A minibinder against an Imm50 family immunity protein

The binder covered a mixed surface on an Imm50 family immunity protein from Chromobacterium: a helical stretch bearing phenylalanines, the polar loop before it, the face of several strands, and a loop rich in lysine. The binder, 94 residues long, met this surface with its first and third helices and the loop after the third. All structures and binding effects described here were computed, and none was measured.

Target sequence: MKIQKDIISNVFFLDKIYDGLWDRIWDDGVDLIRLEFSPMSDLLRFVIKVRKEPSAPPKKWVVCNYIHIMFVVQVPRNLKALQNEVISDDCNPIDLVIESSAEGYVSVVMSGGMDVSFSASAISVSEITPG

Starting binder sequence: PSESYKRLRAIENKHIARLEKAYDNGASKETLIKLLEEYGDEAEKELKRSKDPENEQKFVIVLRGLIKSLFILDDIEVEVEVKDGEVGFSIRFL

Here is the predicted structure of the unmutated complex.
């Protein structure tokens, strides 16, 4: 699991609810919950479940055992997606890699319950919700 | 990535750091909104210079998500728009 912080926009709140320990956010694994490509807007959205309990959740989140993160991806290219196994709607473990490519694009690779790969011009956190 | 994207990214990083510091220091909603307006004003200059729809779309995505994060303790409605390079946003506290 390698998720490069400096290429993702709008990460400050995610960083804050895990006490600035970015690399530790992913320690308990993630599940791919939803992936949606919107070709008219040239956007891809995907939602992951982060299994690690936040160490510093907001007080409004009375019970928070895990979170969901929605990522919005602009200009996805070379999208390849293959469903390998269907375990359940909320249990689809993946190894997620988000990193800068040699040409300065964003590279996203998921492997596990579903194999997904694409490059993109930008990736942003658009929503974080408790679970 | 284009030079305009790099400039927009630099503007973003600067203003998010200012907002994060203000948030950590217990800034009022009014103060956070004024800082958001300053971010919008500087981003607007770059968006008007580049006239790049992809950068406008990125700014909308980032600003909307940032506002939702800054006011996570509140119930809010957020509108963000870029029209002819001009930035506008509104926040309604419910």
């Amino acid at each position: 699991m390698k998720i490069q912080k400096d290429i993702i926009s709008n990460v400050f709140f995610l960083d804050k609810i895990y006490d600035g320990l970015w690399d530790r956010i992913w320690d308990d694994g993630v599940d791919l919950i939803r992936l949606e490509f919107s070709p008219m807007s040239d956007l891809l959205r995907f939602v992951i479940k982060v299994r690690k309990e936040p160490s510093a959740p907001p007080k409004k989140w009375v019970v928070c055992n895990y979170i969901h993160i929605m990522f919005v991806v602009q200009v996805p290219r070379n999208l390849k997606a293959l469903q390998n196994e269907v375990i359940s709607d909320d249990c689809n473990p993946i190894d997620l890699v988000i990193e800068s490519s040699a040409e300065g694009y964003v590279s996203v690779v998921m492997s596990g319950g579903m194999d997904v790969s694409f490059s993109a011009s930008a990736i942003s956190v658009s929503e974080i919700t408790p679970g | 990535p284009s030079e305009s994207y790099k400039r927009l990214r630099a503007i973003e990083n600067k203003h998010i750091a200012r907002l994060e510091k203000a948030y950590d220091n217990g800034a009022s909603k009014e103060t956070l909104i004024k800082l958001l307006e300053e971010y919008g004003d500087e981003a607007e200059k770059e968006l008007k210079r580049s006239k790049d729809p992809e950068n406008e779309q990125k700014f909308v995505i980032v600003l909307r998500g940032l506002i939702k994060s800054l006011f996570i303790l509140d119930d809010i409605e957020v509108e963000v728009e870029v029209k002819d390079g001009e930035v506008g946003f509104s926040i309604r506290f419910l």

Each design was made from the best one so far, the incumbent, and compared with it. Substitutions always refer to the binder.

The first design carried K58H in the third helix, where lysine had hydrogen-bonded to the target's Ser9 and rested against Gln74 and Ala122. It came out ahead in the prediction and became the incumbent. Histidine hydrogen-bonded to both Ser9 and Gln74, probably helped by a ring that can donate and accept such bonds. The binder's Tyr5 also reached the target's Ala122, while its Glu54 lost a bond to Ser121.

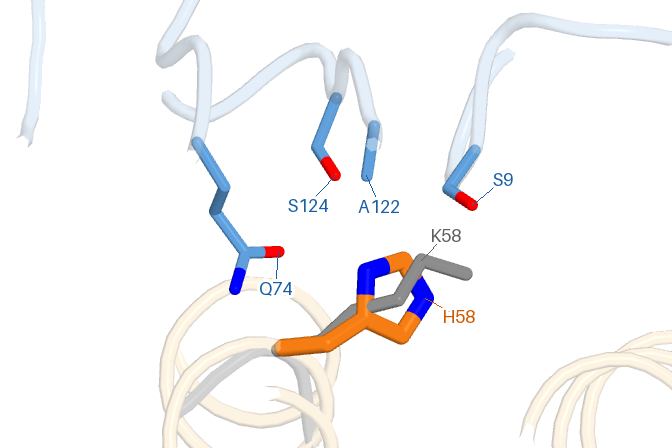
K58H beside the target's Ser9, Gln74 and Ala122, with the old side chain gray, the new one orange and target residues blue. These views use one predicted model apiece and draw its polar contacts as dashes; the text follows the consensus of the predictions, so the two can differ.

The next design combined I16T, E20D and E54L. In the first helix, Ile16 and Glu20 had touched the target's Phe12; in the third, Glu54 had lain against Val75 and made a backbone hydrogen bond to Gln74. Predicted affinity was higher, and all three were carried forward. Those contacts survived, and Asp20 formed a salt bridge with the target's Lys16. That bridge, or a nonpolar leucine beside Val75, may have helped, but neither was tested alone.

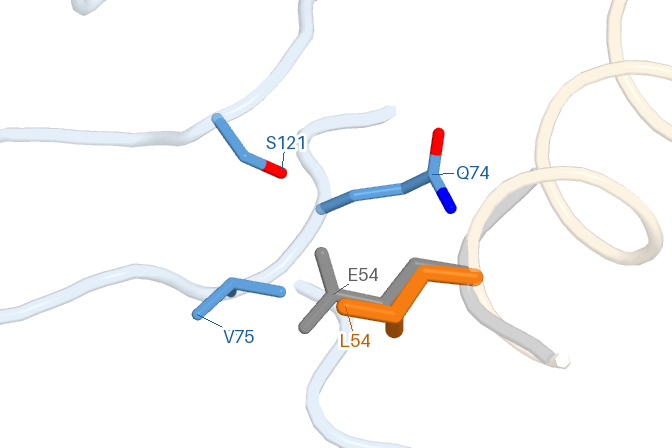
E54L with the target's Gln74, Val75 and Ser121.

Y5F removed the hydroxyl from a first-helix tyrosine lying against the target's Ala122. Predicted binding was essentially unchanged, and the incumbent stayed. Phenylalanine made the same contact, suggesting that the hydroxyl contributed little.

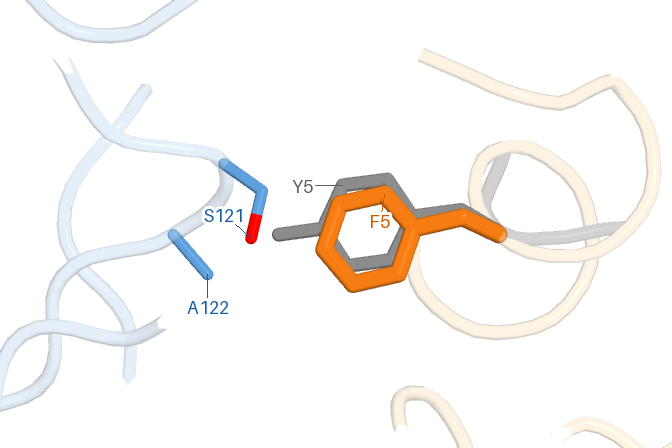
Y5F with the target's Ser121 and Ala122.

V62F enlarged a third-helix valine that had only grazed the target's Ser9, Asn10 and Ser124. The design was predicted to bind much more weakly. The ring pressed against Ser9 and Asn10, and the binder's His58 lost its bond to the target's Gln74. A bulky nonpolar group apparently crowded this polar site.

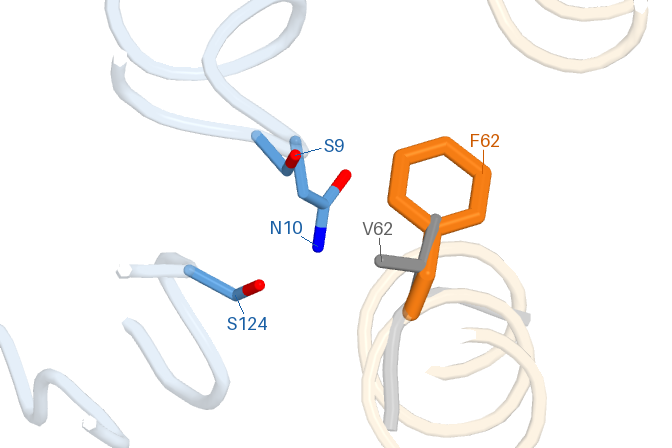
V62F with the target's Ser9, Asn10 and Ser124.

L70R replaced a third-helix leucine seated against the target's Phe12. The predicted effect was strongly negative. Arginine still touched Phe12, but the binder's Leu66 left that ring, its Asp20 lost the bridge to Lys16, and its His58 lost the bond to Ser9. Introducing a charge into a hydrophobic cluster probably unsettled the wider interface.

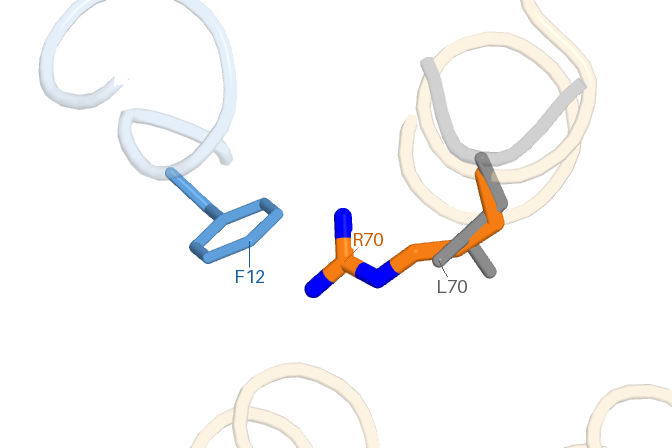
L70R with the target's Phe12.

E12K, L54I and I72L came together. Glu12, in the first helix, had hydrogen-bonded to the target's Ser9; Leu54 had met Gln74 and Val75; and Ile72, in the loop, had nestled against Phe13, Pro58 and Trp61. This design fell far behind in the prediction. Positions 12 and 54 kept their contacts, but Leu72 missed Pro58, and the binder's Arg9 lost its bonds to the target's Asp6 and Ser9. A lysine near Arg9 may have repelled it, although the three effects could not be separated.

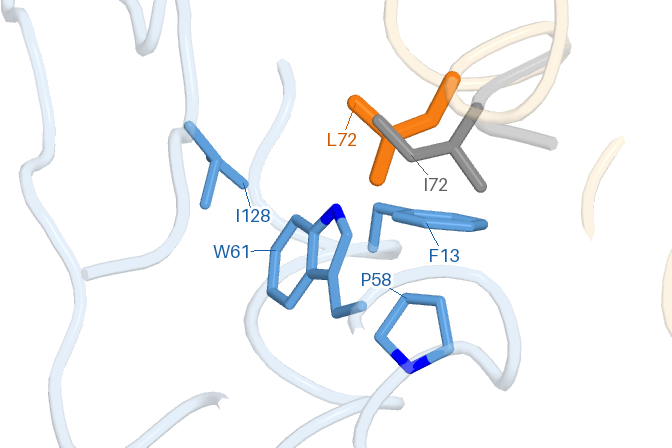
I72L with the target's Phe13, Pro58 and Trp61.

E12A shortened the glutamate bonded to the target's Ser9. The design was predicted to bind worse. Alanine made no lasting contact, so the missing hydrogen bond was the likely cost.

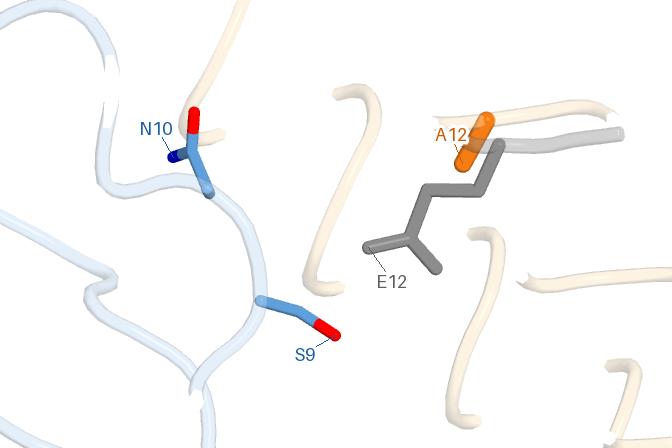
E12A with the target's Ser9 and Asn10.

R9M replaced the first-helix arginine that hydrogen-bonded to the target's Ser9 and the backbone of Asp6. Predicted affinity was lower. Methionine merely brushed Ser9, and the binder's His58 also lost its bond to that serine. The site seemed to need arginine's hydrogen-bond donors as well as its length.

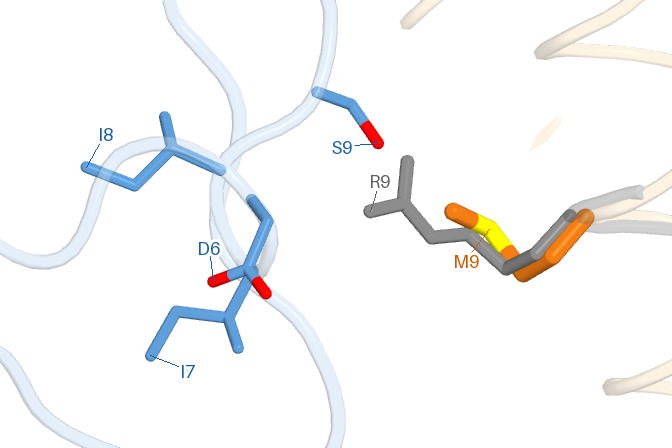
R9M with the target's Asp6, Ile7, Ile8 and Ser9.

D75N neutralized a loop aspartate that formed a salt bridge with the target's Lys60. The design came out level in the prediction and was not adopted. Asparagine found no stable partner, implying that the bridge was worth little, as is common for ion pairs exposed to water.

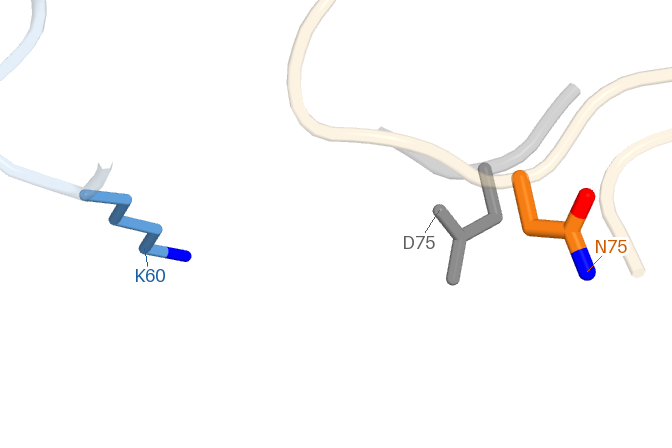
D75N with the target's Lys60.

Another design joined T16V, D20E and R49K. Thr16 and Asp20 had touched the target's Phe12, with Asp20 also bridging to Lys16, while Arg49 in the second helix had no regular target contact. It came out behind in the prediction. Val16 lost touch with Phe12, and Glu20 kept both contacts but approached the like charge of the target's Asp15. Either change could have contributed; no substitution was isolated.

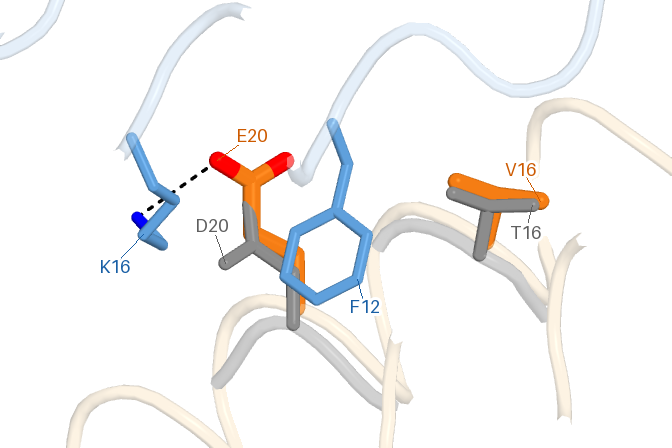
D20E and T16V with the target's Phe12 and Lys16.

E12L put leucine in place of the glutamate hydrogen-bonded to the target's Ser9. Predicted affinity was much lower. Leucine only skimmed the serine. Like alanine, it could not make the bond, and its greater nonpolar bulk beside a polar loop may explain the larger penalty.

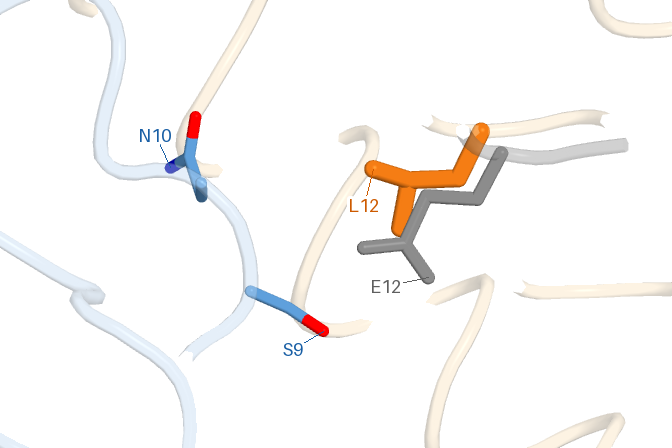
E12L with the target's Ser9 and Asn10.

L66R, I72F and D75M were made together. Leu66, in the third helix, had rested on the target's Phe12, Ile72 had met Phe13, Pro58 and Trp61, and Asp75 had paired with Lys60. The design was predicted to bind far worse. Arg66 still touched Phe12, but Phe72 missed Trp61 and Met75 had no lasting partner. The binder's Ser69 left both target phenylalanines, and its Asp20 lost the Lys16 bridge. Since that at position 75 had seemed dispensable, added charge or bulk in the hydrophobic patch was the likelier cause.

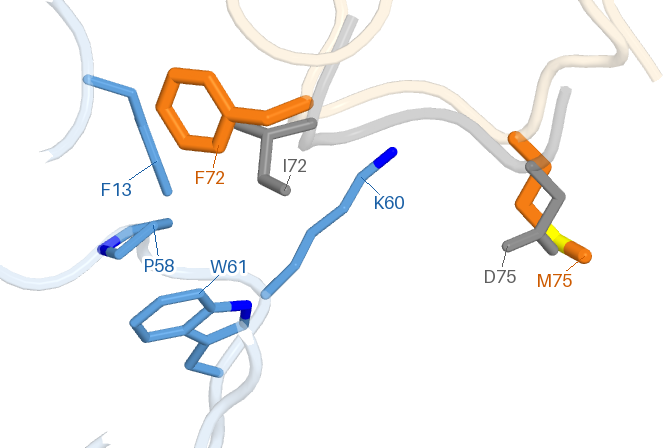
I72F and D75M with the target's Phe13, Pro58, Lys60 and Trp61.

Y23W enlarged a first-helix tyrosine lying along the target's Lys16. The predicted effect was neutral, and tyrosine was retained. Tryptophan touched Phe12 as well as Lys16, so there appeared to be room for a larger ring but no reward for it.

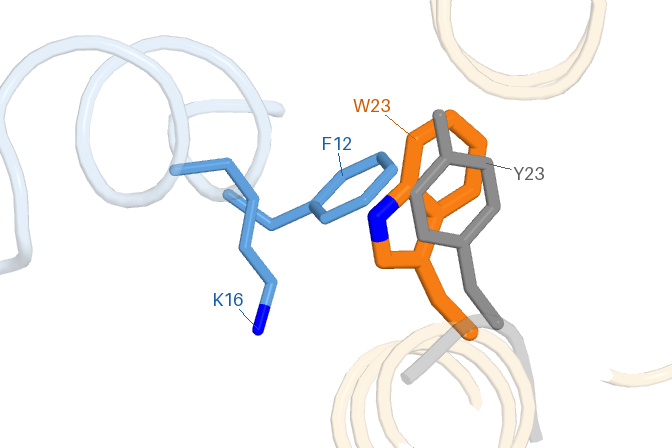
Y23W with the target's Phe12 and Lys16.

Y23D exchanged the same ring against the target's Lys16 for a carboxylate. The design was predicted to bind more weakly, even though aspartate formed a salt bridge with the lysine. The binder's Asp20 and Asp24 already served that charge, so another acid probably offered less than an aromatic surface did.

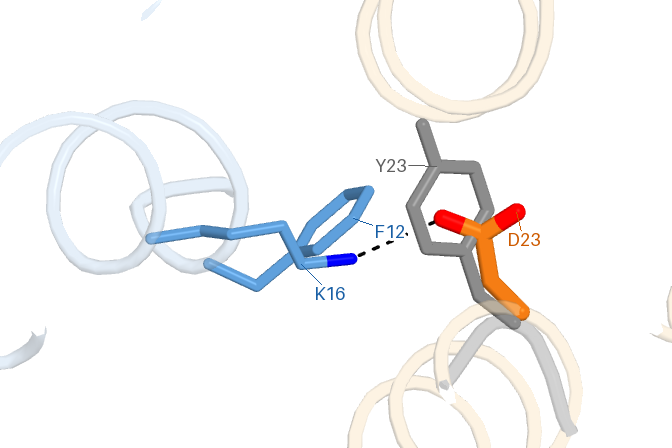
Y23D with the target's Phe12 and Lys16.

The following design held R9L, D24F and K68Y. Arg9 had bonded to the target's Asp6 and Ser9, Asp24 in the first helix had bridged to Lys16, and Lys68 in the third had grazed Ser126. It came out far behind in the prediction. Leu9 scarcely reached Ser9, Tyr68 had no settled contact, and Phe24 lay against Phe12, Phe13 and Lys16. The binder's Asp20 also lost its bridge, and its Pro1 and Tyr5 left the target. The new packing apparently could not repay these combined losses.

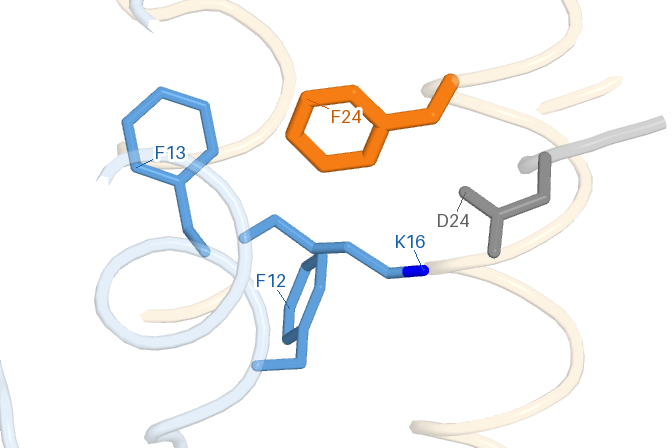
D24F with the target's Phe12, Phe13 and Lys16.

L73N changed a loop leucine that leaned on the target's Lys60. The design was predicted to bind more tightly and became the incumbent. Asparagine hydrogen-bonded to the backbone of Lys59 and Lys60, and the binder's Asp74 regained a backbone bond to Lys60 seen in the starting design. A short polar side chain seemed to suit the exposed main chain of this target loop.

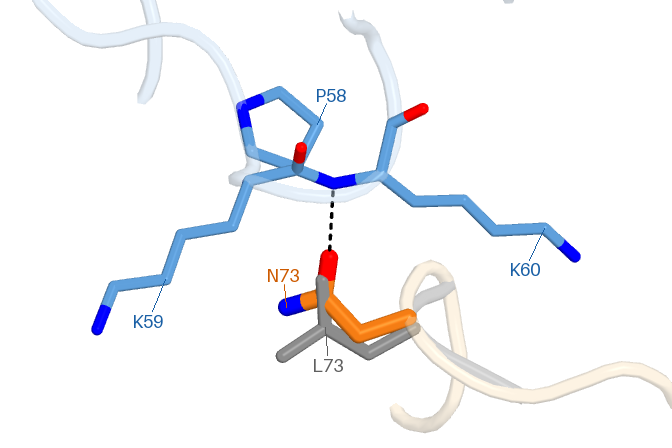
L73N with the target's Pro58, Lys59 and Lys60.

Y5I, H58V and D75Y were then combined. Tyr5 had touched the target's Ala122, His58 had bonded to Ser9 and Gln74, and Asp75 had bridged to Lys60. The predicted effect was negative. Ile5 made only glancing contacts, while Val58 and Tyr75 rested on Gln74 and Lys60, respectively, without polar bonds. The binder's Leu54 lost its contacts, and its Gln57 lost a bond to the target's Ser41. A loosened hold on the strands was plausible, though no single substitution could be blamed.

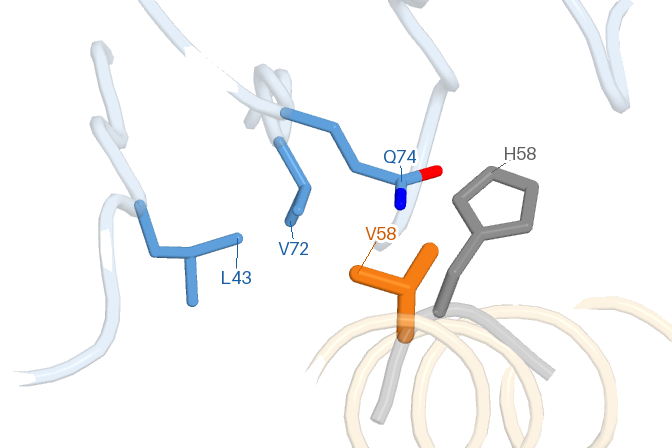
H58V with the target's Leu43, Val72 and Gln74, with the old binder laid onto the new pose.

Q57M replaced a third-helix glutamine that lay against the target's Leu43 and hydrogen-bonded to Gln74 and the backbone of Ser41. Predicted affinity fell. Methionine kept only the Leu43 contact, and the binder's His58 lost its bond to Gln74, suggesting that the amide supported a shared network.

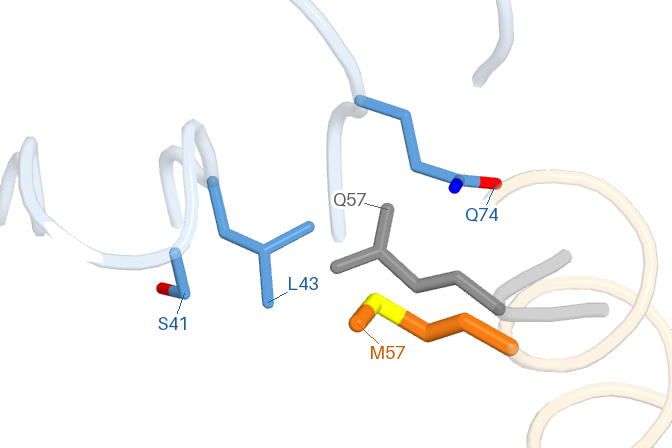
Q57M with the target's Ser41, Leu43 and Gln74.

N73D placed a charge on the asparagine bonded to the backbone of the target's Lys59 and Lys60. Predicted binding was about the same, and asparagine stayed. Aspartate bonded to the same backbone, so hydrogen bonding probably mattered more than charge.

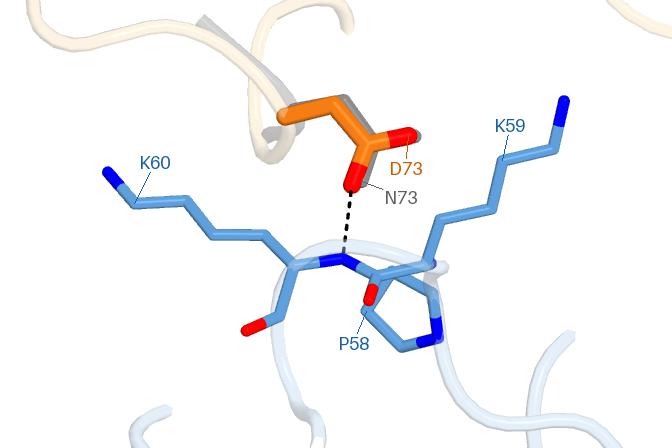
N73D with the target's Pro58, Lys59 and Lys60.

The best design overall carried I16T, E20D, E54L, K58H and L73N. It was predicted to bind far better than the starting binder, with a confidently modelled interface.

Final binder sequence: PSESYKRLRAIENKHTARLDKAYDNGASKETLIKLLEEYGDEAEKELKRSKDPLNEQHFVIVLRGLIKSLFINDDIEVEVEVKDGEVGFSIRFL

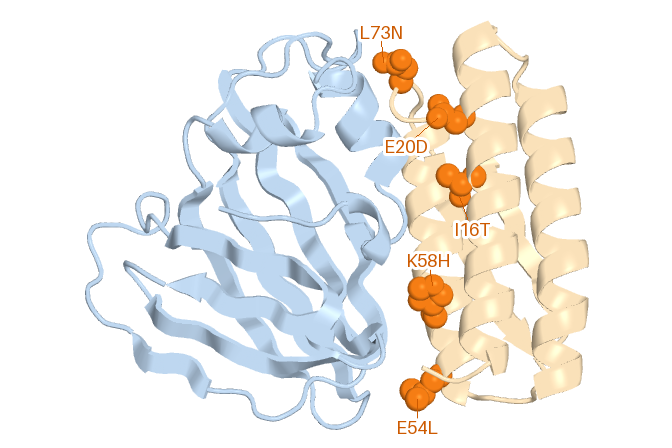
The final complex, with the target pale blue, the binder pale orange and side chains that differ from the start as orange spheres.

The predictions favored polar partners for the target's Asp6, Ser9, Ser41 and Gln74, supplied by the binder's Arg9, Glu12, Gln57 and His58. Nonpolar replacements at these positions, or a large ring at position 62, were disfavored. Around the target's Phe12, Phe13 and Trp61, the predictions favored keeping the binder's Leu66, Leu70 and Ile72 and avoiding arginine, although positions 66 and 72 were changed only in combinations.

The target's Lys16 was best served in the predictions by an aromatic residue at binder position 23, flanked by aspartates at 20 and 24. The backbone of its Lys59 and Lys60 favored asparagine or aspartate at position 73, whereas the salt bridge from position 75 appeared optional. Across this surface, predicted binding gained more from matching polar groups than from adding hydrophobic bulk.